Substitutions in a minibinder against a Trichococcus CheW-like domain

The surface covered by the binder was made mostly of β-strands, with a patch of isoleucine and valine side chains bordered by lysines and glutamates. It belongs to a CheW-like domain-containing protein from Trichococcus, and the sequence used may represent just one domain of that protein. The binder was a 94-residue minibinder.

Target sequence: MKKFIVFICSQQQFAIPIEIIEKILPLGKATLIPEASPYVAGVIQYNGDTMPIVDLSKRLFDNEMEITELSKIIVVSDNDLRFGIAVDSVVSVSEFDEELPTVNGNVENKVQYIEHLFKTDTDIIIHIDINALFHPDGREELVALNG

Starting binder sequence: SMQEEAYVHLEHLAKLVKKYKASKDPKEKEKLARKIEEELEIIYIMFSKEDAIAAAEELVKEIGSPEVLDAVKKVMNGVSVEEAAKELVEELNQ

Predicted complex (target, then binder):
């Protein structure tokens, strides 16, 4: 059993491990960056550093995100990169067993950033590997916007 | 406001605490204990110390639940979410 943040983008529920999340912030105005990839919403100041913000609805579905008071930034990090993920809302912290068989077991093999499909009594929650969302060029773009 | 949003989560935590106190089913109590920890985790990760404590103080004034305020103070002052939730659940079993 492992803890995940469950959130919504484009009316779909997603999960990422809580251990890679540093903080969740309200979604505010970001500084636009000329010539950035379409899913780069901009940059913000975070703890004295510049941090890029990824519009996850745009990255996953090419959808326009509707910004509301429920919209959040999920701050994720690894050794080389800290970035924010703009999401429509945060639902819960939930525990899931990554070792259990999923519904529709072939979806994870067809989409590289999908790790598992978690099934609840009423919903399917898509566990994504945030670090697999970007090709190397896309990751380099985010690193270049980190300061 | 973030304090108002924190209040919504704290009210949900208080409802989970009430259900835990009322339950006599060990399997249901185990499930509720996990949900209590999960709710305390989201409060910790989403809100500042100031907003979470202010919202919890408002909760006590409106509907009671001093045990919820105590747990929030612990986690915002450096007690791990797991330990604060465990201590809260142990208090509820007394």
């Amino acid at each position: 059993m492992k803890k995940f943040i469950v959130f919504i983008c484009s009316q779909q529920q997603f999960a990422i491990p809580i251990e890679i999340i540093e903080k969740i912030l309200p979604l505010g105005k970001a500084t636009l960056i000329p010539e950035a990839s379409p899913y780069v919403a901009g940059v913000i100041q975070y703890n004295g550093d510049t941090m890029p913000i990824v519009d996850l609805s745009k990255r996953l579905f090419d959808n326009e995100m509707e910004i509301t008071e429920l919209s959040k930034i999920i701050v994720v990090s690894d050794n080389d990169l800290r970035f924010g993920i703009a999401v429509d809302s945060v639902v819960s912290v939930s525990e899931f067993d990554e070792e259990l068989p999923t519904v529709n077991g072939n979806v994870e093999n067809k989409v590289q950033y999908i790790e598992h499909l978690f099934k609840t009594d009423t919903d399917i929650i898509i566990h994504i590997d945030i670090n697999a969302l970007f090709h190397p060029d896309g990751r380099e773009e985010l690193v270049a916007l980190n300061g | 406001s973030m304090q108002e949003e924190a209040y919504v989560h704290l009210e949900h935590l208080a409802k989970l605490v009430k259900k835990y106190k009322a339950s006599k089913d060990p399997k249901e109590k185990e499930k509720l204990a996990r949900k209590i920890e999960e709710e305390l985790e989201i409060i910790y990760i989403m809100f500042s110390k100031e907003d979470a404590i202010a919202a919890a103080e408002e909760l006590v004034k409106e509907i009671g639940s001093p045990e919820v305020l105590d747990a929030v103070k612990k986690v915002m002052n450096g007690v791990s979410v797991e330990e604060a939730a465990k201590e809260l659940v142990e208090e509820l079993n007394q």

All structures were predicted, and every effect came from comparing those models computationally, not from measurement.

In the starting model, the binder's second helix made most of the contacts. Its residues E41, I42, I45 and M46 lay across target I18, I21, I24, V90, S92 and V93, while binder E37 and E41 formed salt bridges with target K3. From the first helix, binder M2 touched target P26 and binder E5 paired with target K72. Each design below was made from, and compared with, the best sequence up to that point, called the reference. The starting binder was the first reference.

Design 1. E41->W was predicted to improve binding. The glutamate, in the binder's second helix, had formed a salt bridge with target K3 and rested against target I18 and V93. Tryptophan gave up the salt bridge, kept both hydrophobic neighbors and lay against K3 as well. A broad indole ring can cover nonpolar side chains and the aliphatic stem of a lysine together, which probably outweighed the lost charge pair, especially as binder E37 still paired with K3. This design became the reference.

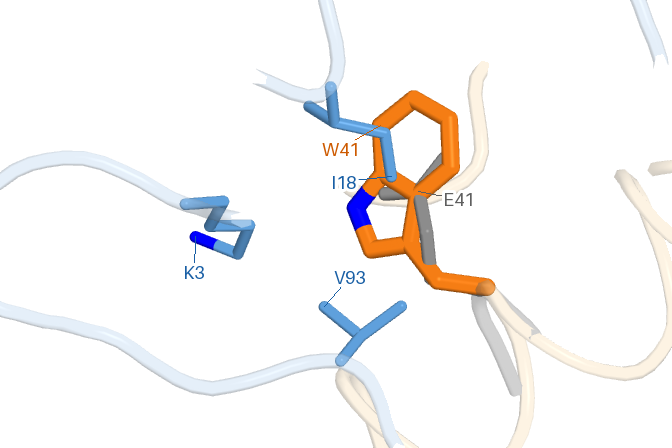
E41->W beside target K3, I18 and V93, with the old side chain in gray, the new one in orange and the target's residues in blue. Dashes in these pictures mark polar contacts in a single prediction; a bond that most other predictions lack is treated as absent in the text.

Design 2. With E38->R, predicted binding was weaker. In the reference, this glutamate of the second helix leaned on target V93. Arginine kept that contact and added a hydrogen bond to the V93 backbone, but farther along the helix binder M46 lost touch with target V90. The long side chain may have shifted the helix, and its positive charge may have been unwelcome near target K3. The new hydrogen bond brought no net benefit, and E38 stayed.

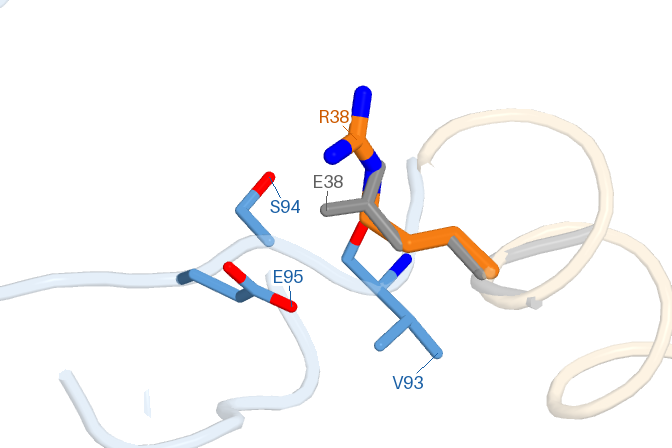
E38->R with target V93, S94 and E95.

Design 3. E37->F was predicted to impair binding severely. Binder E37, also in the second helix, had both lain against target K3 and formed a salt bridge with it, and phenylalanine could offer only the nonpolar contact. Binder E38 took over the pairing with K3, yet binder W41 lost its contact with that lysine and binder I45 parted from target I18. The glutamate at 37 may therefore have held K3 in an arrangement that also suited the neighboring hydrophobic contacts. The substitution was dropped.

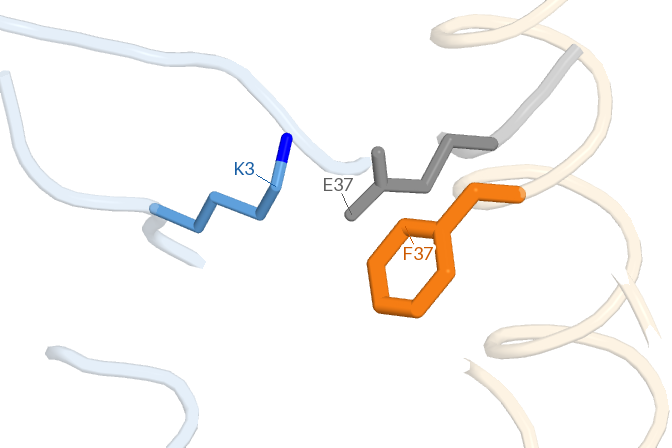
E37->F next to target K3.

Design 4. Predicted binding was much weaker after M46->I. From the end of the binder's second helix, methionine had reached target I24, K72 and V90, whereas isoleucine reached only V90. The backbone hydrogen bond from binder F47 to target K23 disappeared too. Both side chains are hydrophobic, so the likely problem was shape: isoleucine is shorter and branches close to the backbone, and it could not span the same site. The reference kept its methionine.

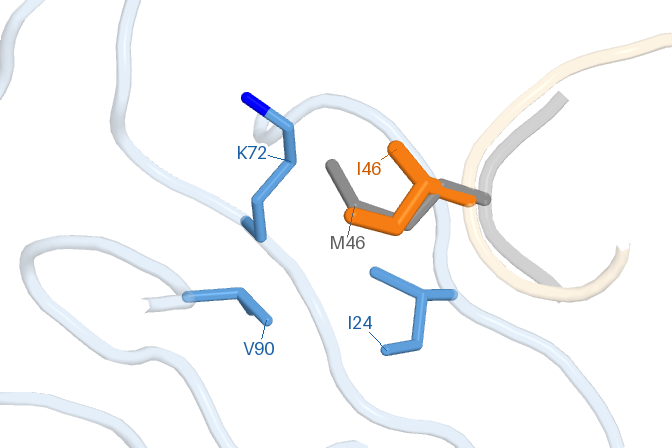
M46->I among target I24, K72 and V90.

Design 5. E5->K was predicted to diminish binding sharply. Binder E5 had linked the first helix to the target through a salt bridge with K72. With lysine there, the binder could not be placed reliably on the target, so no new contacts could be read. Reversing the charge would remove the attraction and bring like charges together, a plausible cause of the loss. The substitution was not kept.

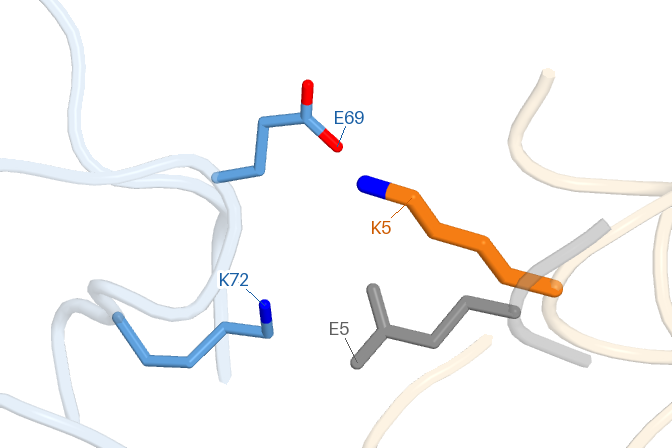
E5->K near target E69 and K72.

Design 6. W41->V made predicted binding weaker. Valine still touched target I18 and V93, but it lacked the tryptophan's contact with target K3. Together with the comparison against glutamate, this suggested that being nonpolar was only part of what binder position 41 needed. A side chain broad enough to cover the lysine's stem along with the hydrophobic patch seemed to do best, and W41 remained.

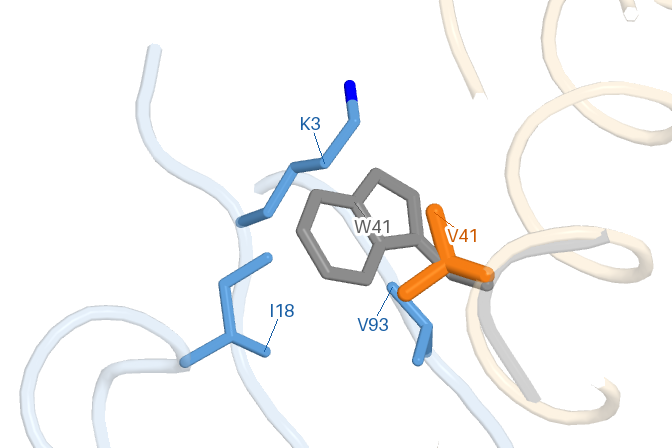
W41->V with target K3, I18 and V93.

Design 7. The substitution F47->R was predicted to impair binding greatly. Binder F47 sat in the loop after the second helix and used its backbone to hydrogen bond with target K23. The arginine variant gave no trustworthy model of the complex. Since any side chain might in principle preserve a backbone bond, the contacts did not explain the result. The phenylalanine may have supported the binder's own loop, or the added positive charge may have been repelled by K23. The reference was unchanged.

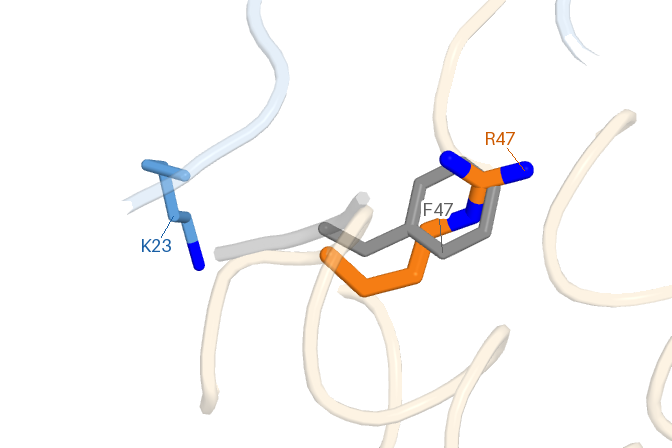
F47->R beside target K23.

Design 8. Predicted binding was far weaker with E5->N. Asparagine is neutral and shorter than glutamate, so it could not reproduce the salt bridge from the binder's first helix to target K72, and the binder's placement again became uncertain. Repulsion alone could not account for both this result and the one with lysine. The simpler inference was that the negative charge, perhaps with the reach of glutamate, helped anchor this helix. E5 was retained.

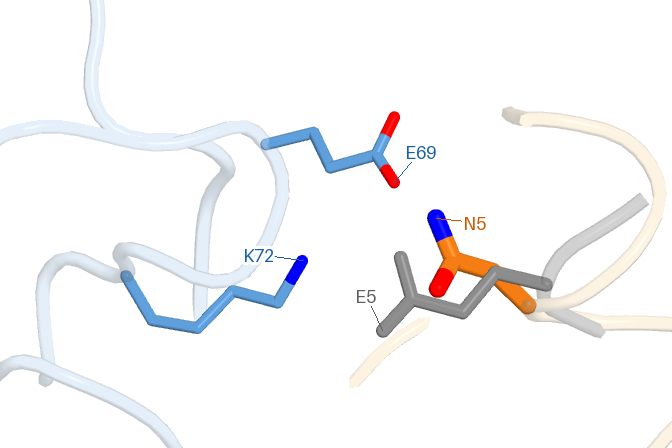
E5->N near target E69 and K72.

Design 9. I45->D was predicted to diminish binding drastically. In the reference, binder I45 nestled among target I18, I21, K23 and I24, and its backbone hydrogen bonded to that of I24. No dependable arrangement of the complex emerged with aspartate. A carboxylate in this largely nonpolar site would have to shed water with little in return, and it would leave the target's isoleucines poorly covered. The substitution was discarded.

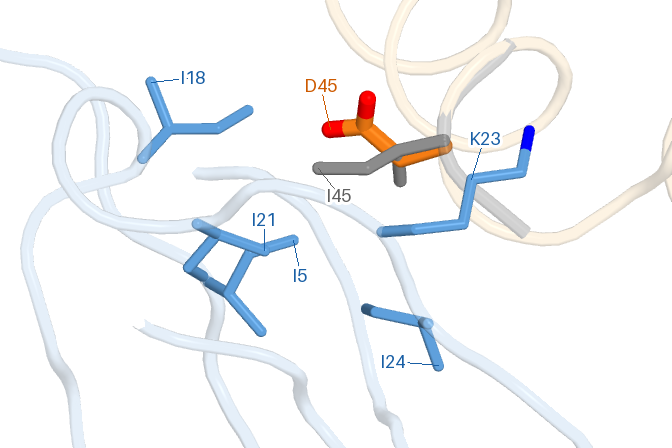
I45->D, laid onto the earlier design's pose, with target I5, I18, I21, K23 and I24.

Design 10. E38->N was predicted to boost binding. Like the glutamate, asparagine touched target V93, and it added a hydrogen bond to target K3. One helical turn away, binder R34 gained a salt bridge with target E95. A compact, neutral amide seemed to suit a position flanked by opposite target charges, where glutamate could be repelled by E95 and arginine by K3. The direct hydrogen bond and the neighboring salt bridge appeared together, so their shares could not be separated. The new reference carried E41->W + E38->N.

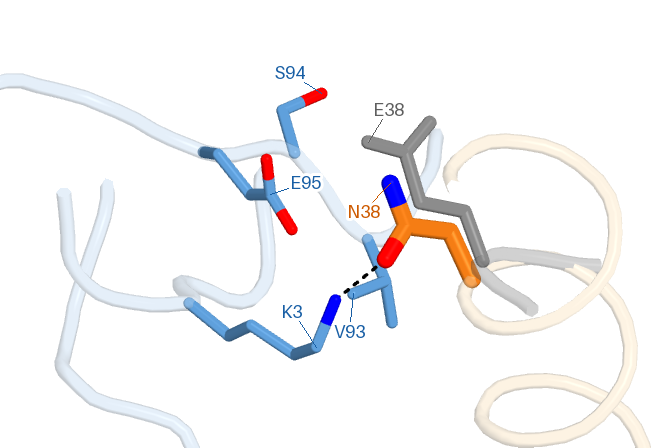
E38->N with target K3, V93, S94 and E95.

Design 11. With I45->P, predicted binding became much weaker. Proline kept the backbone hydrogen bond and the contact with target I24, but no longer reached target I18, I21 or K23. Binder I42 moved from target V93 to V90, the salt bridge between binder E37 and target K3 broke, and binder Y44 lost its backbone hydrogen bond to target K23. Proline probably both underfilled the site and distorted the second helix, which would account for changes so far from the substitution. It was not carried forward.

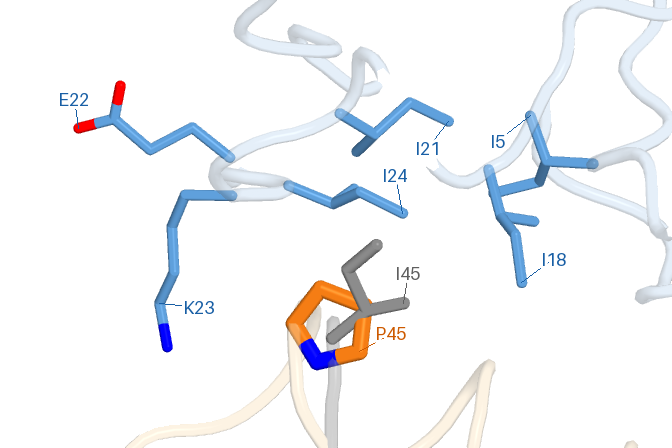
I45->P with target I5, I18, I21, E22, K23 and I24.

Design 12. M46->F was predicted to impair binding heavily. The methionine had fitted between target I24, K72 and V90, but with phenylalanine the model could not settle on a position for the binder. A rigid ring may have been too bulky for a space that a slender, flexible chain could follow. As with isoleucine, hydrophobicity alone was not enough at binder position 46, and methionine stayed.

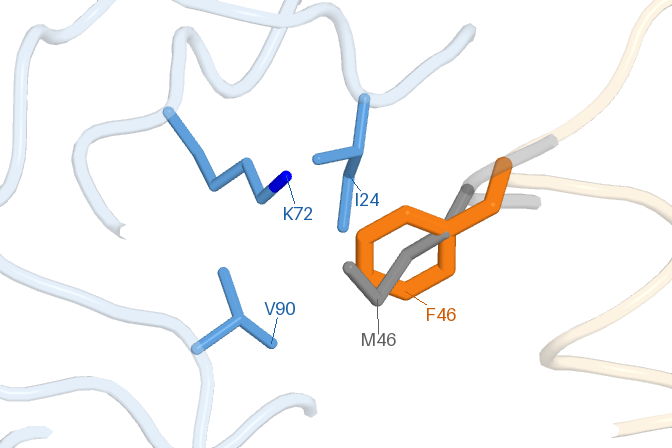
M46->F among target I24, K72 and V90.

Design 13. R34->H left predicted binding about the same. Arginine, in the binder's second helix, had formed a salt bridge with target E95, and histidine replaced it with a hydrogen bond to the same residue. This edge of the interface apparently accepted either kind of polar partner. The result also cautioned against crediting the R34 salt bridge with the whole gain from E38->N. With no clear advantage for histidine, the reference kept R34.

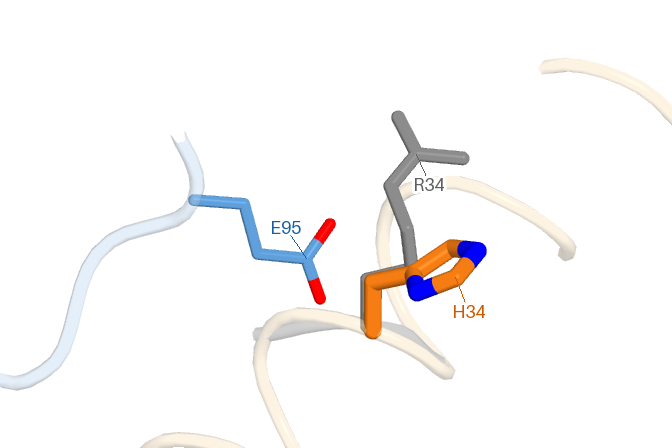
R34->H facing target E95.

Design 14. E37->F, now made in the reference containing N38, gave weaker predicted binding. Phenylalanine again touched target K3 without the glutamate's salt bridge. Binder W41 shifted away from K3 and onto target I5 and I21, while binder I45 lost target I18 and binder M46 lost target V90. The penalty was smaller than in design 3, but in both backgrounds the loss of the charge pair came with disturbed hydrophobic contacts along the helix. E37 stayed in place.

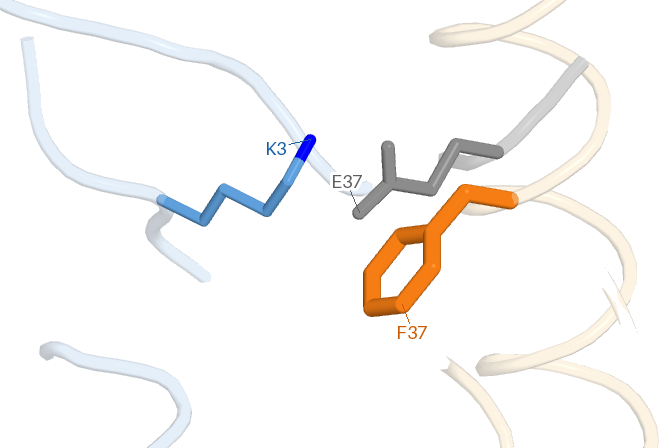
E37->F next to target K3, in the binder carrying N38.

Design 15. Predicted binding was stronger with I45->L. Leucine kept the contacts with target I18, I21 and I24, as well as the backbone hydrogen bond to I24, and it exchanged the contact with target K23 for one with target I5. It has the same size as isoleucine but branches farther from the backbone, which probably let it reach deeper into the isoleucine cluster. Leucine also tends to sit more comfortably in a helix. This design became the reference.

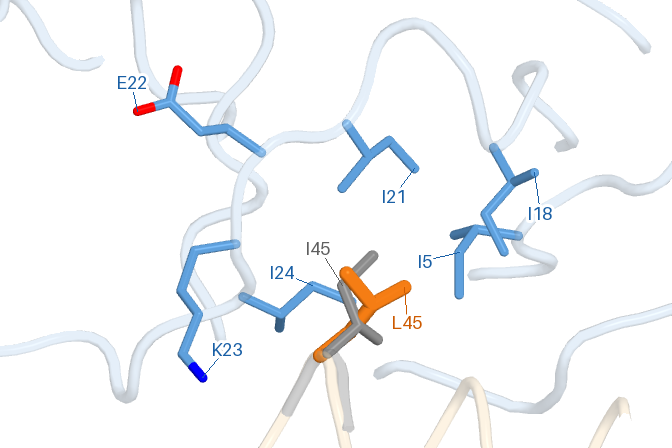
I45->L with target I5, I18, I21, E22, K23 and I24.

Design 16. M46->Q was predicted to diminish binding. Glutamine still touched target I24 but lost the methionine's contacts with target K72 and V90. It is unbranched near the backbone and similar in length, which may explain why it cost less than isoleucine or phenylalanine had in earlier references. Its polar amide, however, was probably a poor match for the nonpolar surface around V90. The substitution was set aside.

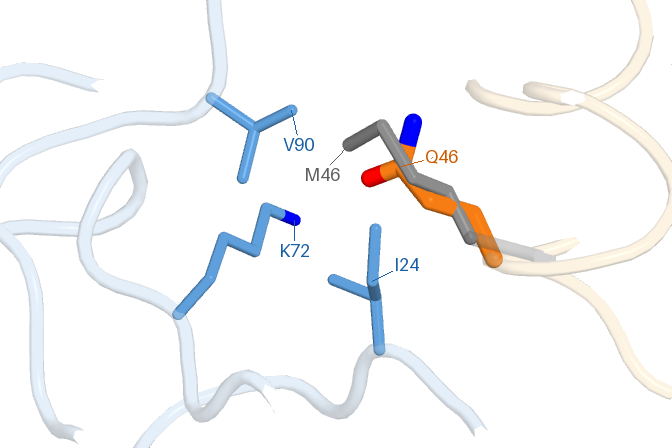
M46->Q among target I24, K72 and V90.

The best design overall was design 15, which combined E41->W + E38->N + I45->L. Its predicted binding was much stronger than that of the starting binder, and its interface was modelled with confidence.

Final binder sequence: SMQEEAYVHLEHLAKLVKKYKASKDPKEKEKLARKIENELWIIYLMFSKEDAIAAAEELVKEIGSPEVLDAVKKVMNGVSVEEAAKELVEELNQ

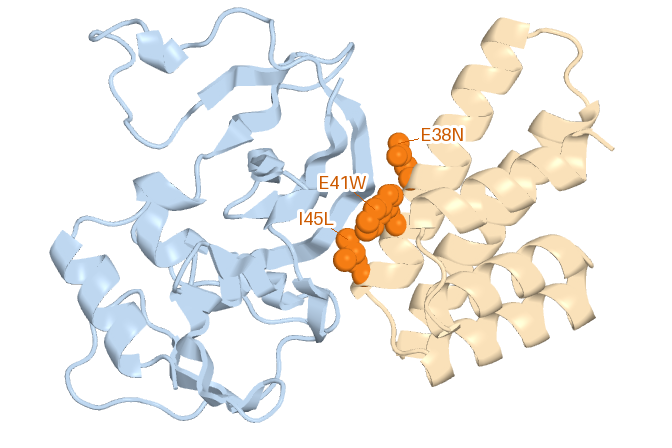
The whole final complex, with the target in pale blue, the binder in pale orange and the side chains that differ from the start as orange spheres.

For this target, the predictions favored a helix carrying well-fitted nonpolar side chains across the strands. Binder position 45 did best with leucine among target I5, I18, I21 and I24, position 41 with a broad aromatic ring over target K3, I18 and V93, and position 46 with flexible methionine between target I24, K72 and V90. Around that center, they favored glutamates at binder positions 5 and 37 to pair with target K72 and K3, a small neutral hydrogen-bonding residue at 38, and the original phenylalanine at 47. Position 34 accepted either arginine or histidine opposite target E95. The changes to avoid, by these predictions, were removing either of those glutamates, placing aspartate or proline at 45, shrinking 41, putting a branched, aromatic or polar side chain at 46, and introducing arginine at 38 or 47.